Minibinder variants against a SET domain-containing protein

The target was a SET domain-containing protein from Candidatus Kaiserbacteria.

Target sequence: MSSEPHAVRPRPGLGSGLFAARRFLKGEFVVEYTGERIPTSYADTLSSRYLFEVDDAWTIDAGEERHKGRFVNHSCAPNCEASARGGRIFIHAARAIAAGEELTIDYGDEYFDEFIRPVGCKCRQCSEQ

Starting binder: QNILKMFENVLNGMADSPNILLRMKRLFRAHALEYEPYVPIMEELLEKKKKEKEELGEEDPELDWAIKMGERLIEILKEAIAKAKQ

Co-folded model of the target and the binder:
Amino acid sequence: MSSEPHAVRPRPGLGSGLFAARRFLKGEFVVEYTGERIPTSYADTLSSRYLFEVDDAWTIDAGEERHKGRFVNHSCAPNCEASARGGRIFIHAARAIAAGEELTIDYGDEYFDEFIRPVGCKCRQCSEQ
Amino acid sequence: QNILKMFENVLNGMADSPNILLRMKRLFRAHALEYEPYVPIMEELLEKKKKEKEELGEEDPELDWAIKMGERLIEILKEAIAKAKQ
């Protein structure tokens, strides 16, 4: 029998997140940010909550809830890393991850510096840098 | 009116999307003077959201985050307008 490797769960105060349902080893594939692949210029006209820009040409729209990658949240000390390959976004464990841990990535310095740092991150060490 | 719709979307549940926030920032900096007339409209929409929070009378972290992101976006636009006028 297979079991789901991750589960969507509520987070106090921040909506839902994606959580490990079993242990992941460093480098192990965790989840793909799946969705409809659309031109990035077209994505600028959309009101979808779950756009992930792959590059200047292509963006992934994870508008349907079956796309579990949309639930991977930002962390200043992430346990996962996203990478682009062949127009797709794959998320891998950056270290060993225990069952029950939230799966997180770093959304990038632009996002952190412009939107997280100015309003305050719960991680005070990141806010004080 | 895509920019106003994007702003409304941030206030109404899309504040947790880094892509919409980053796209709005980039548009604001590229087209600051074009969007200057929208500042009072964005401020009014934000104030309505703040009043909604006050009348709710209880904590709503998603609403709190939406308000913070709306405030940040207006700050970014105002900074871009000021730089464009230098």
């Amino acid at each position: 029998m297979s079991s789901e490797p991750h589960a969507v769960r509520p987070r106090p105060g921040l909506g839902s997140g994606l959580f490990a349902a079993r242990r992941f080893l460093k480098g192990e594939f965790v989840v793909e940010y799946t969705g409809e692949r659309i031109p990035t210029s077209y994505a600028d006209t959309l009101s979808s909550r779950y756009l992930f820009e792959v590059d200047d040409a292509w963006t992934i729209d994870a508008g349907e809830e079956r796309h579990k990658g949309r639930f991977v949240n930002h962390s200043c000390a992430p346990n996962c890393e996203a990478s682009a390959r062949g127009g797709r976004i794959f998320i891998h464990a950056a270290r060993a991850i225990a069952a029950g841990e939230e799966l997180t990535i770093d959304y990038g310095d632009e996002y952190f510096d412009e939107f997280i740092r100015p309003v305050g991150c719960k991680c005070r060490q990141c806010s004080e840098q | 009116q895509n920019i106003l719709k994007m702003f409304e979307n941030v206030l109404n549940g899309m504040a947790d999307s880094p892509n919409i926030l980053l796209r709005m920032k980039r548009l604001f900096r590229a087209h600051a003077l074009e969007y200057e007339p929208y500042v009072p409209i964005m401020e009014e929409l934000l104030e309505k959201k703040k009043k909604e929070k006050e009348e709710l009378g209880e904590e709503d972290p998603e609403l709190d985050w939406a308000i913070k992101m709306g405030e940040r976006l207006i700050e970014i636009l105002k900074e871009a307008i000021a730089k464009a006028k230098q």

All structures and outcomes here were predicted rather than measured, and real binding may differ.

Variant 1. R26E replaced a helix 2 arginine that formed salt bridges with target E53 and E110. Carrying it, the binder was predicted to interact more weakly than the starting design, which remained the reference (the best design so far). No reliable pose emerged, probably because the new carboxylate repelled both glutamates.

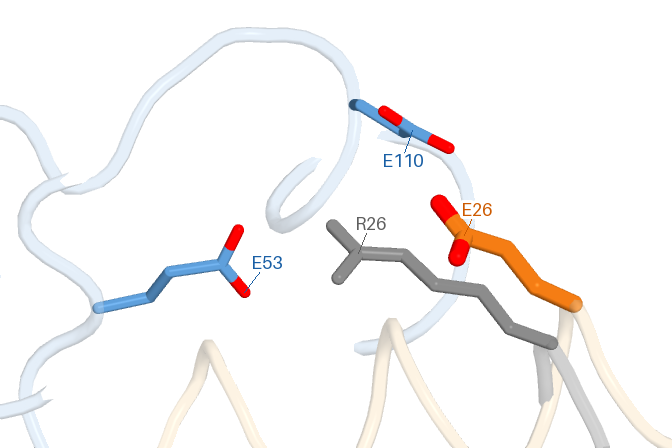
R26E beside target E53 and E110, with the old side chain gray, the new one orange and target residues blue. Only one of the repeated predictions is pictured each time, with dashes for its possible hydrogen bonds; some don't hold up in repeat predictions, and the text doesn't count them.

Variant 2. M69I changed a helix 3 residue resting on target F115 and V119. With it included, the binder was expected to track the reference closely, and it was not kept. Isoleucine touched the same pair, suggesting that either hydrophobic side chain could cover this patch.

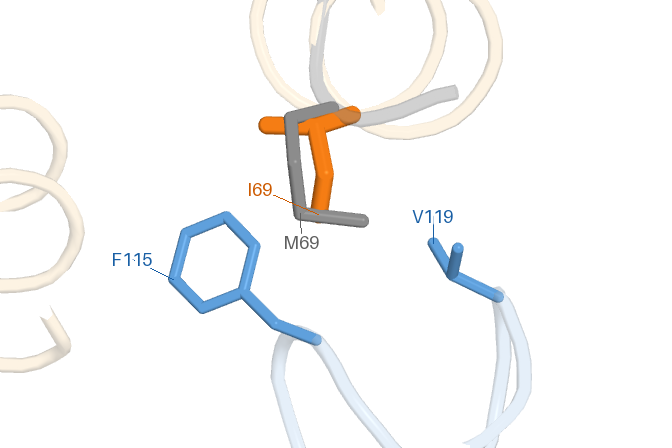
M69I with target F115 and V119.

Variant 3. M14Y and K25L were made together. Loop residue M14 had touched target S47, S48 and R49, while K25 in helix 2 lay against target E110, E114 and F115, forming a salt bridge with E110. Computationally, this variant bound more favorably and became the reference. Y14 touched only R49, L25 kept the packing without the salt bridge, and binder helix 1 gained contacts with target T45 and S47. Leucine may have suited the neighboring F115 ring, but neither substitution was tested alone.

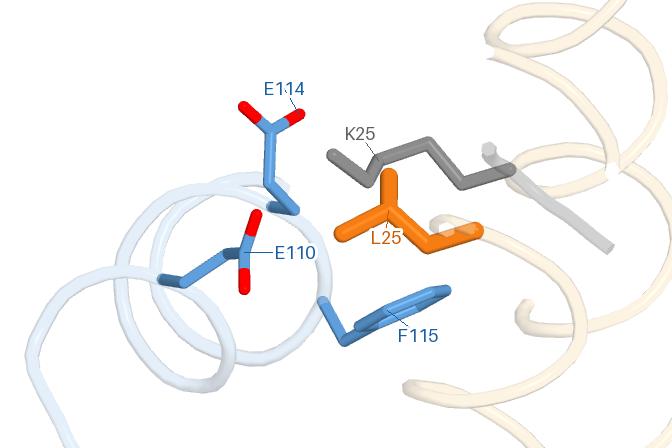
K25L with target E110, E114 and F115.

Variant 4. Y14Q and M69K altered the residues lying against target R49 and target F115 and V119, respectively. When they were modeled, the complex was greatly destabilized, and both were dropped. The binder could not be placed reliably. A charge on the hydrophobic patch was a plausible cause, though losing the tyrosine ring may also have mattered.

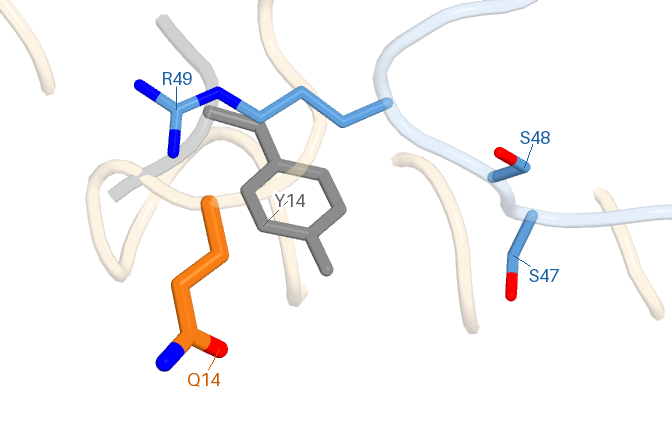
Y14Q, laid onto the earlier design's pose, with target S47, S48 and R49.

Variant 5. H31N changed a helix 2 residue with no consistent target contact. The predicted interaction roughly matched that of the reference, which stayed in place. Asparagine made no lasting contact either, as expected for a position outside the interface.

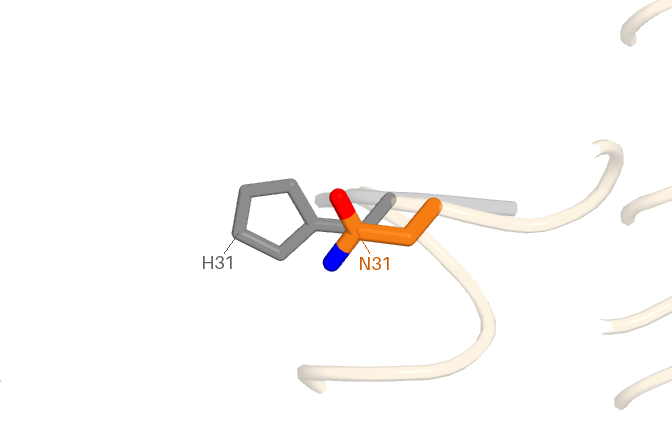
H31N, with no target residue near enough to draw.

Variant 6. E62N replaced a helix 3 glutamate that grazed target G13, L14 and G15. With this substitution, the binder was expected to perform about as well as the reference, and it was not adopted. N62 settled against target L14, a peripheral contact that apparently added little.

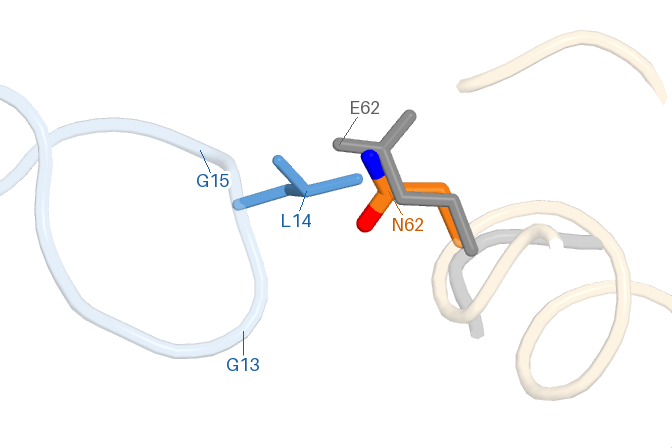
E62N with target G13, L14 and G15.

Variant 7. N19F replaced a helix 2 asparagine that hydrogen-bonded to target Y33 and touched L51. Computationally, the variant bound comparably to the reference and was set aside. The ring nestled among target Y33, L51, F52 and Y107, so broader packing may have just offset the lost hydrogen bond.

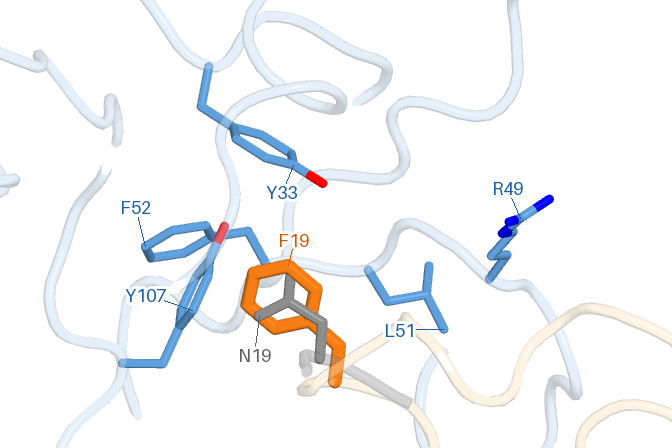
N19F with target Y33, R49, L51, F52 and Y107.

Variant 8. R26M removed an arginine that, in the current reference, only brushed target E53. When it was modeled, the complex was strongly destabilized, and arginine was retained. No dependable pose was found. That faint contact did not explain the loss, but together with R26E the result suggested that the acidic surroundings favored a positive charge.

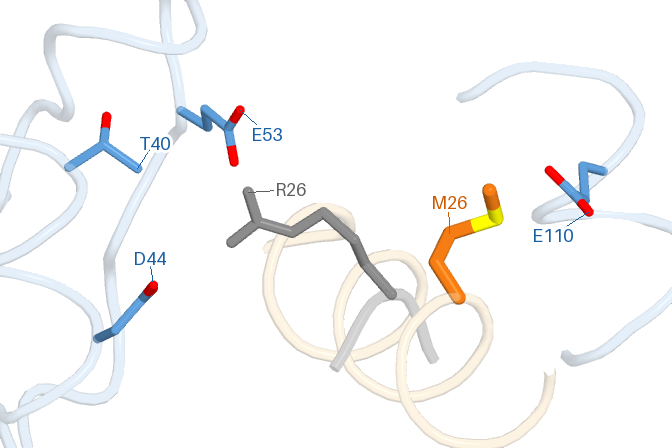
R26M with target T40, D44, E53 and E110.

Variant 9. I20L and R23T both fell in helix 2. I20 had skimmed target S47, S48 and R49, whereas R23 hydrogen-bonded to the backbone of target A43, D44 and L46 and touched L51. Carrying both, the binder had a far weaker predicted interaction, and the reference stood. Its position on the target became uncertain. Threonine was probably too short to replace the arginine's bonds, although I20L could have contributed.

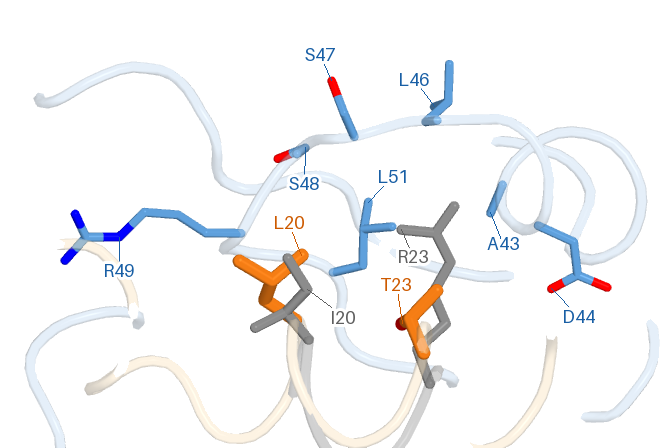
R23T and I20L with target A43, D44, L46, S47, S48, R49 and L51.

Variant 10. L25K and R26Y restored the original lysine beside target E110, E114 and F115 and replaced the arginine near target E53. With both included, the binder was expected to underperform the reference by a wide margin, and neither was kept. No clear binding pose remained. The starting design had docked with K25, so losing R26 was the likelier cause.

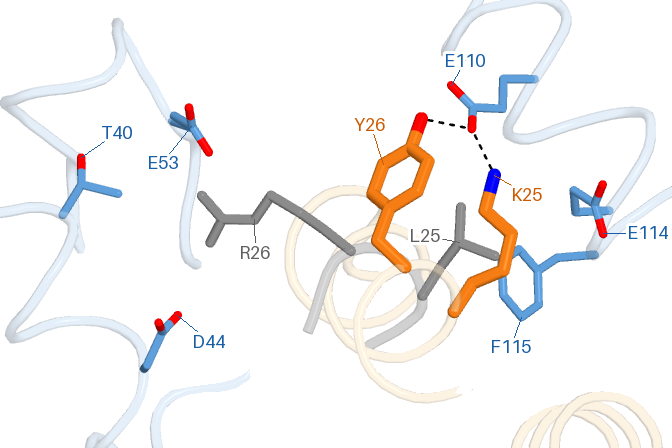
L25K and R26Y with target T40, D44, E53, E110, E114 and F115.

Variant 11. D16W and L73F replaced a loop aspartate salt-bridged to target R49 and a helix 3 leucine touching target F115. Computationally, the variant bound less favorably than the reference and was discarded. Its pose was unresolved. The lost charge pair, crowding by the larger rings, or both could have been responsible.

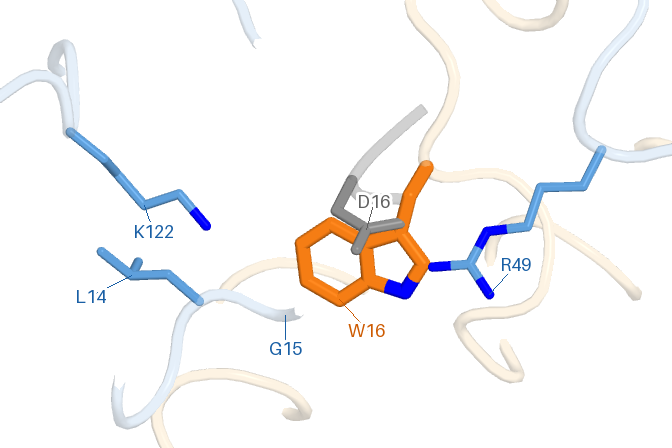
D16W, laid onto the earlier design's pose, with target L14, G15, R49 and K122.

Variant 12. K5M and L73E changed a helix 1 contact with target S47 and the leucine on target F115. When they were modeled, the complex was destabilized, so the reference was unchanged. Both new side chains kept those partners, but binder G13 lost its backbone hydrogen bond to target R49, and binder L25 left target E110. Glutamate likely suited the nonpolar F115 ring poorly, though its effect was not isolated.

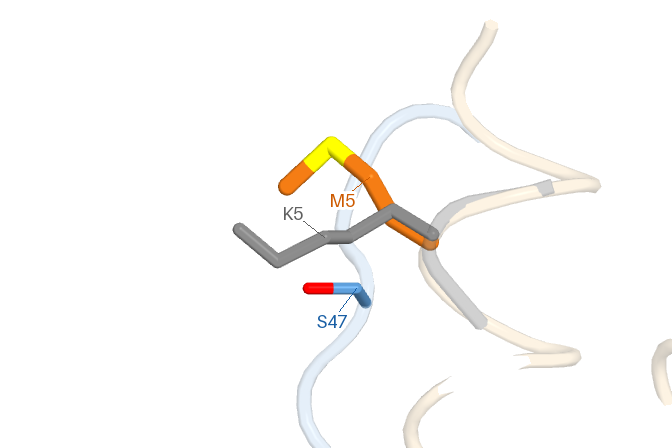
K5M with target S47.

Variant 13. W65Y replaced a helix 3 tryptophan lying against target I116, V119 and K122. Carrying it, the binder formed a stronger predicted interaction and became the reference. Tyrosine gave up I116, touched V119, G120 and K122, and hydrogen-bonded to the target G120 backbone. Its hydroxyl probably supplied a polar anchor while the ring preserved much of the packing.

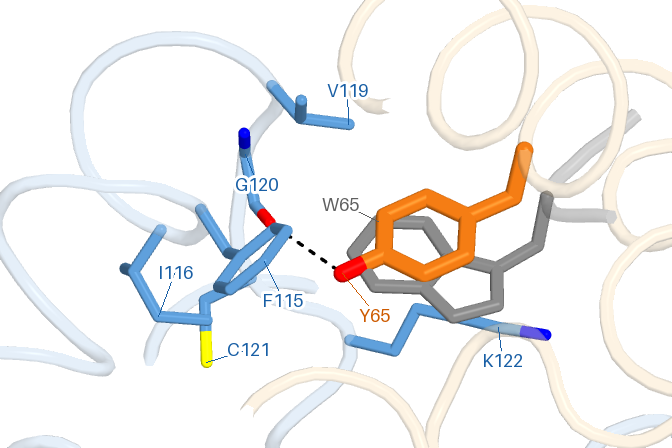
W65Y with target F115, I116, V119, G120, C121 and K122.

Variant 14. S17D changed a loop serine that touched and hydrogen-bonded to target R49. With aspartate there, the binder was expected to outbind the reference by a large margin, and this variant took its place. D17 still lay against R49 but now hydrogen-bonded to the target Y50 backbone, while binder Y14 gained contact with target S48. The carboxylate likely made a good acceptor for the backbone NH and may have benefited from the nearby positive charge, although no salt bridge appeared.

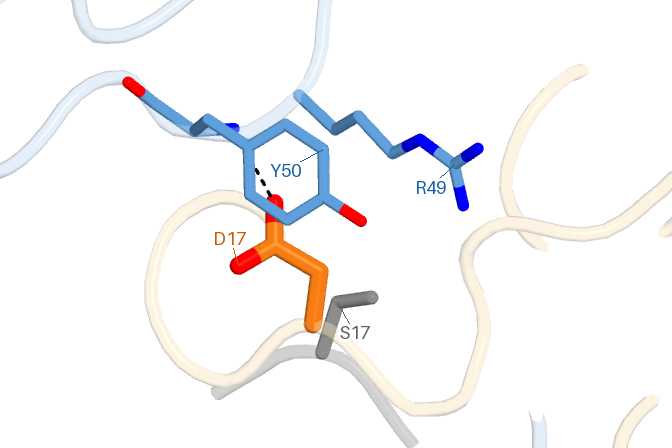
S17D with target R49 and Y50.

Variant 15. G13Q added a side chain to a binder loop glycine that only just reached target R49. Computationally, the variant bound far less favorably, and glycine stayed. Q13 found no stable partner. Despite new contacts elsewhere, the hydrogen bonds from binder N9 and D17 to the backbone of target S47 and Y50 disappeared. Glycine may have allowed a loop shape that glutamine could not adopt.

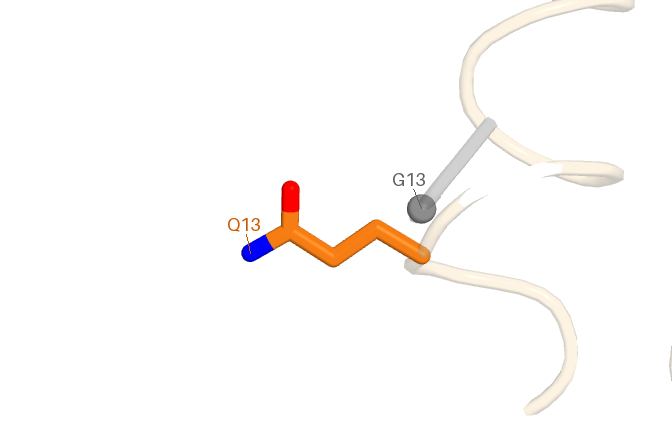
G13Q, with no target residue near enough to draw.

Variant 16. R72Y replaced a helix 3 arginine that bound target E114 through a salt bridge and a backbone hydrogen bond, and lay across F115, P118 and V119. When it was modeled, the complex was greatly destabilized, and it was not carried forward. Tyrosine kept the packing and hydrogen bond but lost the salt bridge. Binder D17 also traded its bond to target Y50 for a salt bridge with R49. The missing charge and this distant shift probably both contributed.

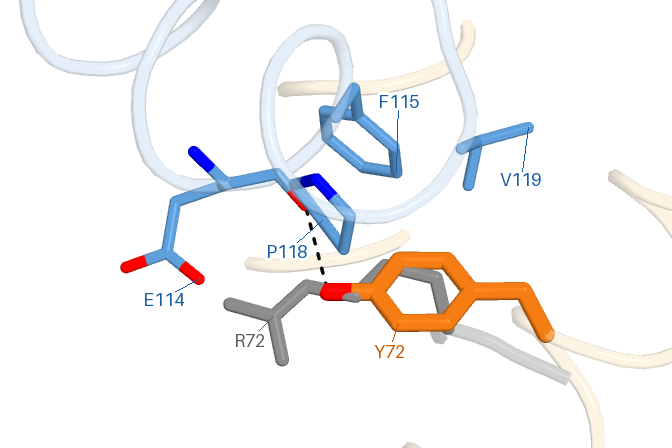
R72Y with target E114, F115, P118 and V119.

The best design overall was variant 14, which combined M14Y, S17D, K25L and W65Y and was predicted to bind far better than the starting design.

Final binder: QNILKMFENVLNGYADDPNILLRMLRLFRAHALEYEPYVPIMEELLEKKKKEKEELGEEDPELDYAIKMGERLIEILKEAIAKAKQ

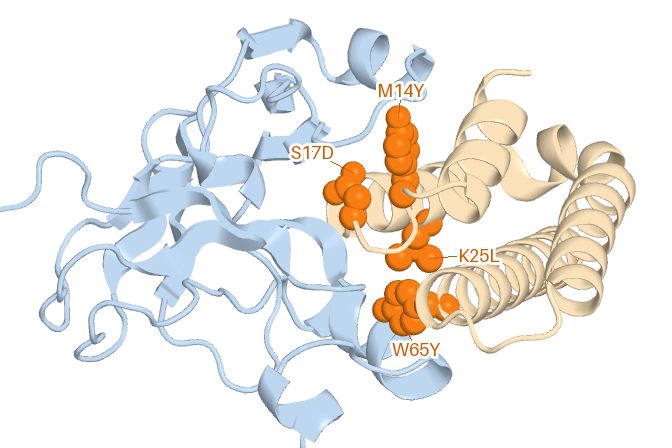
The final complex, with the target pale blue, the binder pale orange and side chains that differ from the start as orange spheres.

The predictions favored hydrophobic cover for target F115 and V119, supplied by binder L21, L25, M69, L73 and I76, with isoleucine equally acceptable at 69. Around it, they favored arginines facing target D44, E53, E110 and E114. R26 and R72 had the clearest support, while R23 was changed only in a pair and R29 was untested. They also favored side chains that hydrogen-bonded to the target backbone, namely aspartate at binder position 17 for Y50 and tyrosine at 65 for G120.

The changes to avoid, by the same predictions, were removing the charge at binder position 26 or 72, replacing binder G13 with a bulky residue, and probably placing charges at 69 or 73. The substitutions tried at binder positions 19, 31 and 62 made little predicted difference, even when they added packing.